Researcher: The surface this minibinder covers, on Arabidopsis thaliana AIG2-like protein D, combines a partly hydrophobic helical face, an acidic stretch and a loop carrying basic side chains.

The target sequence is MSGTVTMHSVFVYGSLMADDVVRLLLNRIPQTASATLPDFHRFSIKGRVYPAIIPAKSDKVSGKVLFGITDDELNVLDEFEDVEYERENVQVLLTDSSDEKLQTKTYVWAKKDDPDLYGTWDFEEWKQLHMEGFLKMTKEFAEELNLPKSEI

The 63-residue starting binder is MSKRHRLMIRYYAEKVREIFEEHGGDPEAFRAMMEKYALSPKTLELMEEENPEVMEEFYRSIQ

The predicted pose of the binder on its target:
């Protein structure tokens, strides 16, 4: 039915786990649930403060699912993640719901053999060291998203 | 380079300049900032490439 609003879910594992980041981008905080994504690893990235995930057998990534994401909101997230990530369909386990399986979208690092990926990214470290600057950047990003398009 | 990556690099470039304006090139203030923001050689290279006027002002201030 052409009038039906499509609602997506998105598994997030980095800066989008911070409610303040999501609020700046979407102007609301969606309903969420804690989840794990099996067979992926969450890397740090040289020269960036935000993470990347790549498939990694027998590993897993802790994060959360954002529910009720509209097409317009998904476009905002796509612009925020830009060319560095590809949106993919994955299966996560809802950790507060007895590991119920959920098919959802997530953002996987686009350059699979990227030599800049290293170590393991830590959300608590990011919150303590980097979230202030990241929020200022995100606010600027969101303000530019709302500007009129430039003339050619 | 993504728009969000470029904006983060600009944020770091302006933070470096702010620290030198406030602390006059104090090595401990610079080291603390480097640790806080995990500024690597690649990050500094990107700051110079993307924010040359800000970084030129910074280099001038440390002479």
């Amino acid at each position: 039915m052409s009038g039906t609003v499509t609602m997506h879910s998105v598994f997030v594992y980095g800066s989008l786990m911070a409610d303040d980041v999501v609020r700046l981008l979407l102007n609301r905080i969606p309903q969420t649930a804690s989840a794990t994504l099996p067979d992926f690893h969450r890397f740090s990235i040289k020269g960036r403060v935000y993470p990347a995930i790549i498939p990694a057998k027998s590993d897993k990534v802790s994060g959360k699912v954002l529910f009720g994401i509209t097409d317009d909101e998904l476009n905002v997230l796509d612009e925020f993640e830009d060319v560095e990530y590809e949106r993919e369909n994955v299966q996560v386990l809802l950790t507060d719901s007895s590991d119920e399986k959920l098919q959802t979208k997530t953002y996987v690092w686009a350059k699979k053999d990227d030599p800049d990926l290293y170590g393991t990214w830590d959300f608590e470290e990011w919150k303590q060291l980097h979230m202030e600057g990241f929020l200022k950047m995100t606010k600027e990003f969101a303000e530019e998203l709302n500007l009129p398009k430039s003339e050619i | 380079m993504s728009k969000r990556h470029r904006l983060m690099i600009r944020y770091y470039a302006e933070k470096v300049r702010e620290i030198f304006e406030e602390h006059g090139g104090d090595p401990e203030a610079f080291r603390a900032m480097m640790e806080k923001y995990a500024l690597s050689p690649k990050t500094l290279e990107l700051m110079e490439e993307e924010n040359p006027e800000v970084m030129e002002e910074f280099y001038r201030s440390i002479q």

Modeller: Its first helix makes most of the contacts, lying against target Met137 and Phe141 and reaching Tyr50 and Glu81. All structures and outcomes here are computed predictions, with nothing measured in a lab.

Researcher: What does Y11Q do in that helix?

Modeller: It comes out far behind the start in the prediction. Binder Tyr11 rests against target Gly133 and Lys136, whereas the glutamine mutant cannot be placed reliably on the target. The ring may help seat this starting design, so it stays.

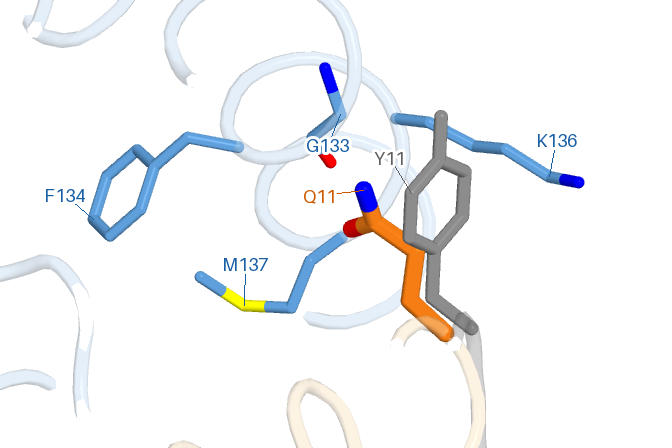
Y11Q is shown with the old side chain gray, the new one orange, and target residues including Gly133 and Lys136 blue. These views use one predicted model apiece and draw its polar contacts as dashes; the text counts only contacts that most of the models share.

Researcher: And K42H, in the third helix?

Modeller: The prediction puts it behind the start. Binder Lys42 forms a salt bridge with target Asp116, while histidine, shorter and mostly neutral, finds no lasting partner. Losing that charge pair probably explains the drop.

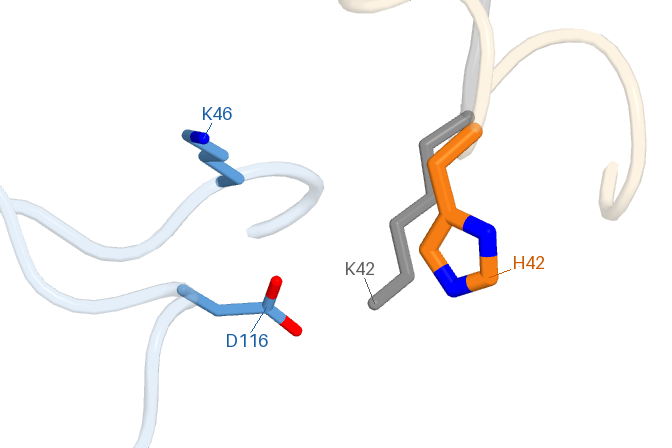
K42H is shown beside target Lys46 and Asp116.

Researcher: What about R4K together with N51D?

Modeller: The pair comes out slightly ahead and becomes the current lead. Binder Lys4 keeps arginine's salt bridge to target Glu81 and its packing against Tyr50, Phe80 and Met137, trading a hydrogen bond to Tyr85 for contact with Phe134. Binder position 51, in a loop, has no stable target contact either way. Neither mutation can be credited alone.

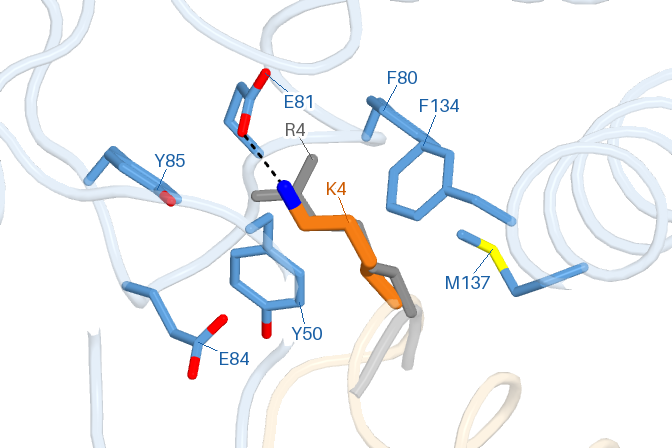
R4K is shown among target Tyr50, Phe80, Glu81, Tyr85 and Phe134.

Researcher: How do K3R and K4R fare together?

Modeller: They come out about level with the current lead, which stands. Binder Arg3 gains a salt bridge to target Glu144 as binder Arg10 loses its own, and binder Arg4 recovers the bond to target Tyr85. Either basic side chain seems to serve.

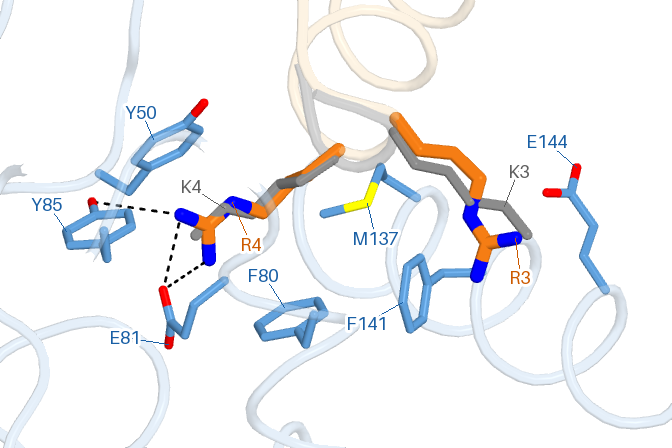
K3R and K4R are shown with target Glu81, Tyr85, Phe141 and Glu144.

Researcher: What happens with H5D, in the first helix?

Modeller: This mutant falls behind in the prediction. Binder His5 lies against target Arg48; aspartate adds a salt bridge there and a hydrogen bond to target Tyr50, but sits near target Glu84. That repulsion, with salt bridges lost elsewhere, may outweigh the gains.

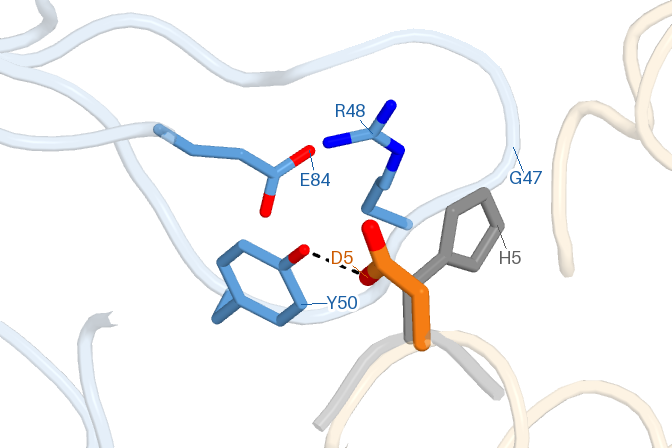
H5D is shown near target Arg48, Tyr50 and Glu84.

Researcher: And M8F, one turn along?

Modeller: It comes out behind as well. Binder Met8 touches target Phe134 and Met137, and phenylalanine extends this to Val49 and Tyr50. However, binder Glu14 loses its salt bridge to target Lys136. Perhaps the rigid ring shifts the helix, though the contacts leave the cause unclear.

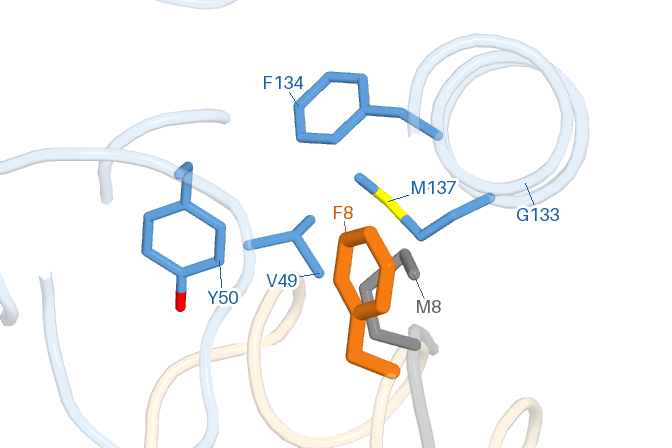
M8F is shown with target Val49, Tyr50, Phe134 and Met137.

Researcher: What does K36Q do in the second helix?

Modeller: The prediction is essentially unchanged. Binder Lys36 only grazes target Leu129 and His130, while glutamine hydrogen-bonds to the Leu129 backbone. That bond seems to add little, and lysine stays.

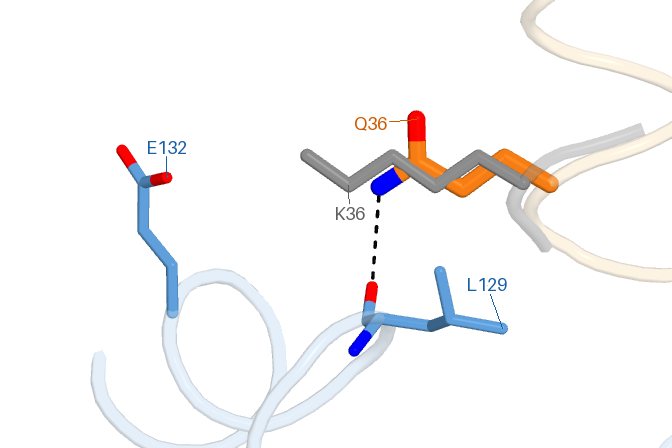
K36Q is shown beside target Leu129 and Glu132.

Researcher: And T43N, in the third helix?

Modeller: That lands behind the current lead. Binder Thr43 just brushes target Gly47, whereas asparagine packs against it and bonds to its backbone. Meanwhile, binder Arg10 and Glu14 lose salt bridges and binder Lys15 approaches target Lys136, so the local gain may cost the first helix.

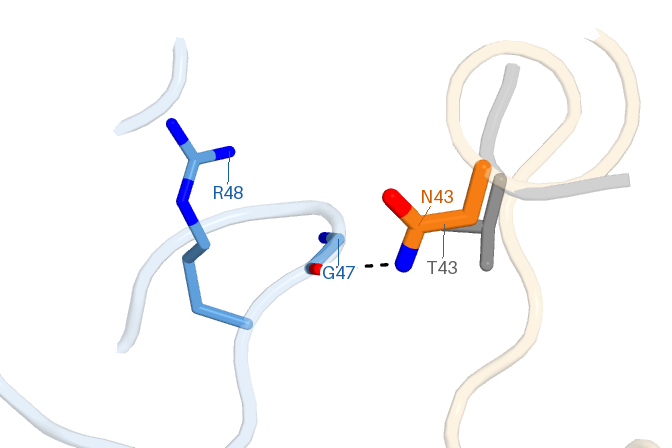
T43N is shown next to target Gly47 and Arg48.

Researcher: How about K3R with A13L?

Modeller: They finish about even with the current lead and are not kept. Binder Arg3 adds a salt bridge to target Glu79, while binder Arg10 loses one to target Glu144. Neither alanine nor leucine at binder position 13 engages the target consistently.

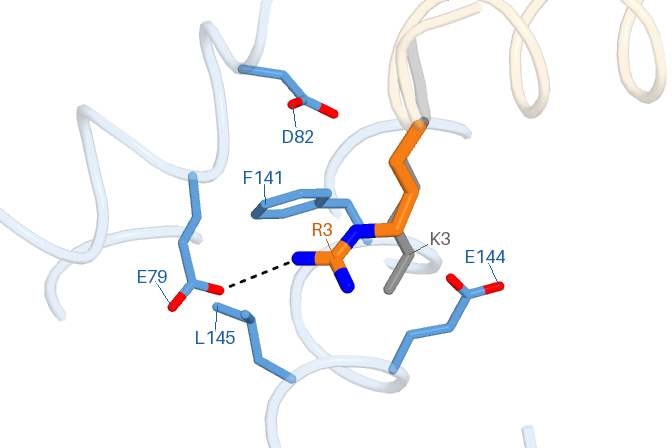
K3R is shown with target Glu79, Asp82, Phe141 and Glu144.

Researcher: What comes of M8E?

Modeller: It is roughly a tie, so methionine remains. Glutamate keeps contact with target Met137, leaves Phe134, and reaches Arg48 and Val49, bonding to the latter's backbone. These loop contacts may offset the packing that binder Lys4 and Leu7 lose against target Met137.

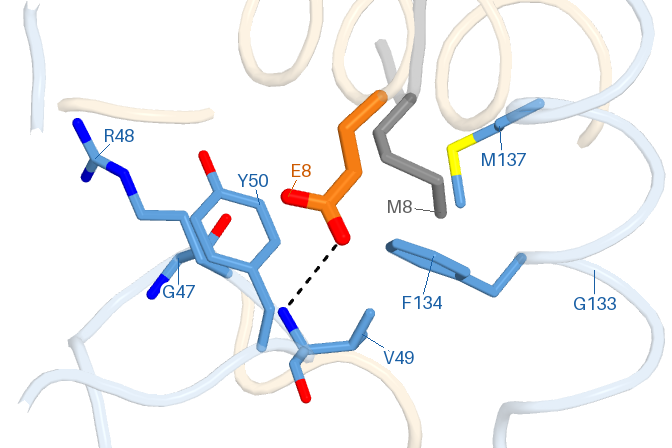
M8E is shown among target Arg48, Val49, Phe134 and Met137.

Researcher: And K4V?

Modeller: This too comes out level and is set aside. Valine gives up the salt bridge to target Glu81 but still nestles against Tyr50, Phe80 and Met137, exchanging Phe134 for Phe141. That suggests nonpolar packing matters more here than charge.

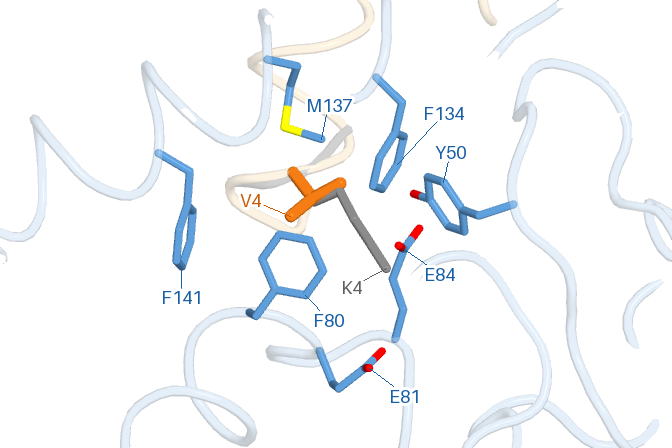
K4V is shown with target Tyr50, Phe80, Glu81, Met137 and Phe141.

Researcher: What does L7G do to the first helix?

Modeller: The prediction hardly moves, and leucine stays. Binder Leu7 covers target Met137 and Phe141, while glycine scarcely reaches Met137. New contacts from other binder residues to target Tyr50 and Gly47 may compensate.

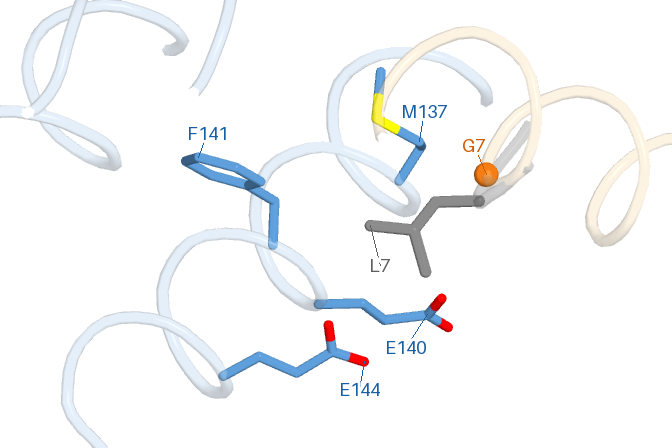
L7G is shown against target Met137, Glu140 and Phe141.

Researcher: And K3R by itself?

Modeller: It comes out level, leaving the current lead in place. Arginine retains the backbone hydrogen bond to target Asp82 and the contact with Phe141. It adds a salt bridge to target Glu144, but binder Glu14 loses one to target Lys136.

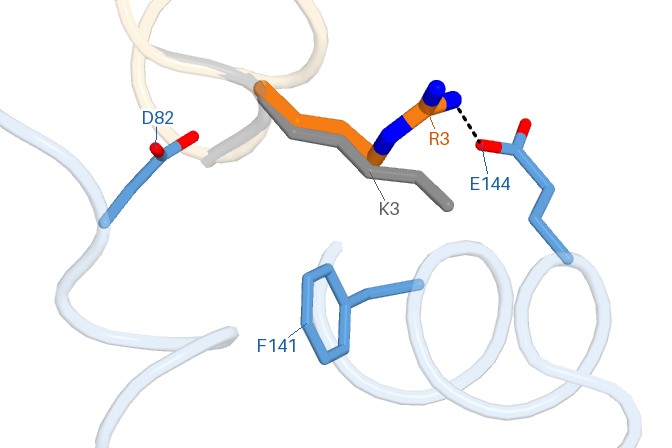
K3R is shown beside target Asp82, Phe141 and Glu144.

Researcher: How does H5Y fare?

Modeller: It comes out ahead in the prediction and becomes the current lead. Like histidine, tyrosine leans on target Arg48, and now binder Ala38 makes a backbone hydrogen bond with target Gly47 while binder Thr43 packs there. The larger ring may settle this loop contact, although the Ala38 bond also appears in mutants that gain nothing.

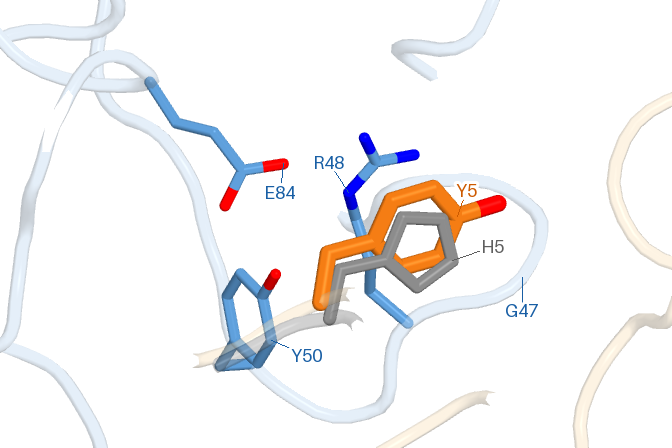
H5Y is shown near target Gly47, Arg48, Tyr50 and Glu84.

Researcher: What about K3N?

Modeller: It runs even with the current lead and is not adopted. Asparagine preserves lysine's backbone bond to target Asp82 and its packing against Phe141, so positive charge seems dispensable here.

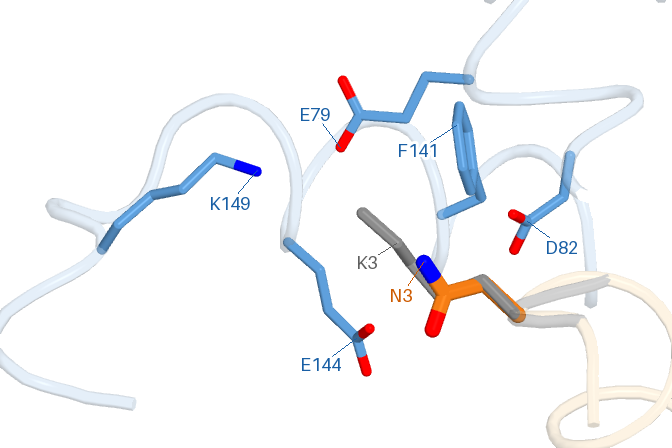
K3N is shown with target Asp82, Phe141 and Glu144.

Researcher: And K4R alone?

Modeller: Again the prediction is about the same, so lysine stays. Arginine restores the hydrogen bond to target Tyr85, but binder Arg10 loses salt bridges to target Glu140 and Glu144, which may cancel the benefit.

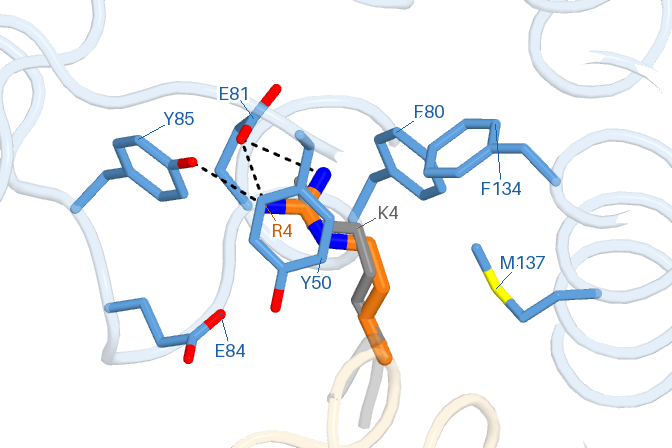
K4R is shown among target Tyr50, Phe80, Glu81 and Tyr85.

Researcher: What does M1V do at the binder's N terminus?

Modeller: It edges slightly ahead and is carried forward. Neither residue holds a target contact, but binder Lys3 now packs against target Glu144 and forms a salt bridge with it. Any benefit is presumably indirect.

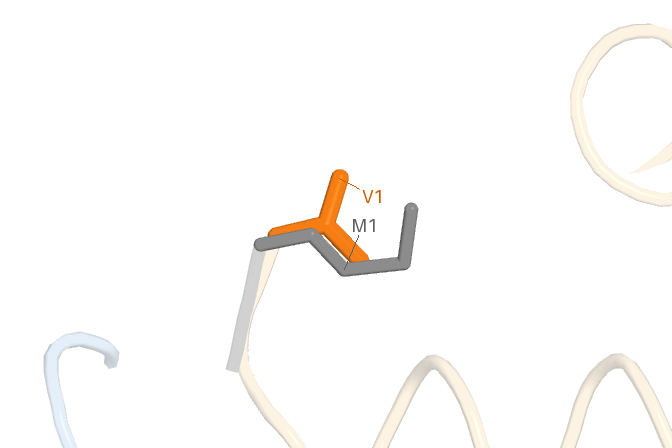
M1V is shown with no target residue close enough to draw.

Researcher: And Y11Q on this background?

Modeller: Here it comes out slightly ahead and becomes the current lead. Glutamine keeps tyrosine's contact with target Gly133 and adds a hydrogen bond to its backbone, which glycine leaves accessible. The same mutation falls far behind on the starting design, so the intervening changes may have made the ring unnecessary.

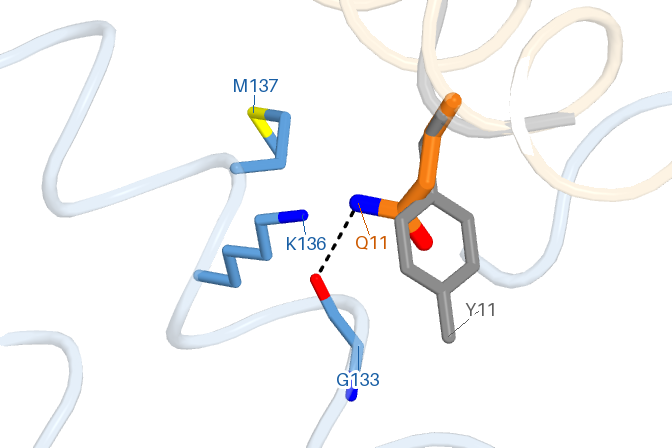
Y11Q is shown beside target Gly133, Lys136 and Met137.

Researcher: What about A38I with S40E, in the loop after the second helix?

Modeller: The prediction puts them far behind. Binder Ala38 bonds backbone to backbone with target Gly47 and touches Tyr118; isoleucine loses both contacts. Glutamate keeps serine's contact with target Lys46 and adds Gly47, while binder Gln11 loses its hydrogen bond. Extra bulk may unseat the loop, but neither mutation can be blamed alone.

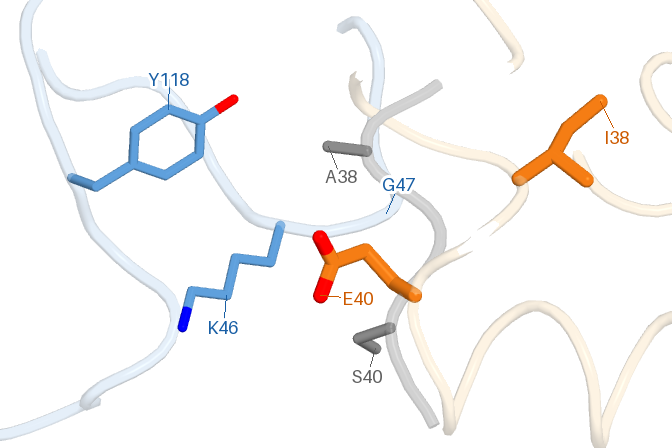
A38I and S40E are shown with target Lys46, Gly47 and Tyr118.

Researcher: Which design is best overall?

Modeller: The one carrying M1V, R4K, H5Y, Y11Q and N51D, which comes out far ahead of the start, with a confidently predicted interface.

Its sequence is VSKKYRLMIRQYAEKVREIFEEHGGDPEAFRAMMEKYALSPKTLELMEEEDPEVMEEFYRSIQ

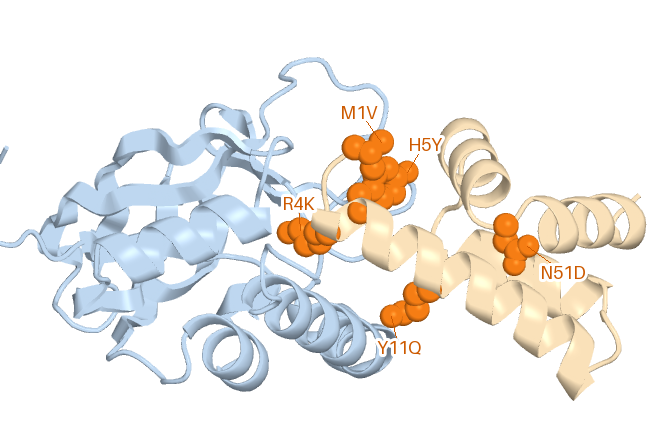
The final complex is shown with the target pale blue, the binder pale orange and side chains that differ from the start as orange spheres.

Researcher: So what does this target want from a binder?

Modeller: The predictions favor a first helix whose position 4 packs against target Tyr50, Phe80 and Met137, with lysine, arginine or valine all serving. Binder position 3 holds target Asp82 through a backbone bond and accepts lysine, arginine or asparagine. Tyrosine is favored at position 5, against target Arg48. Position 7 tolerates losing its side chain, while position 8 does better with flexible methionine or glutamate than with phenylalanine. Position 11 sits over target Gly133, where glutamine is favored only in the later design.

Beyond that helix, the predictions favor keeping binder Lys42 and Thr43, and the small Ala38 and Ser40 against target Gly47 and Lys46. They argue against enlarging both loop residues together, placing aspartate at binder position 5 near target Glu84, or gaining a local contact at the expense of the wider interface.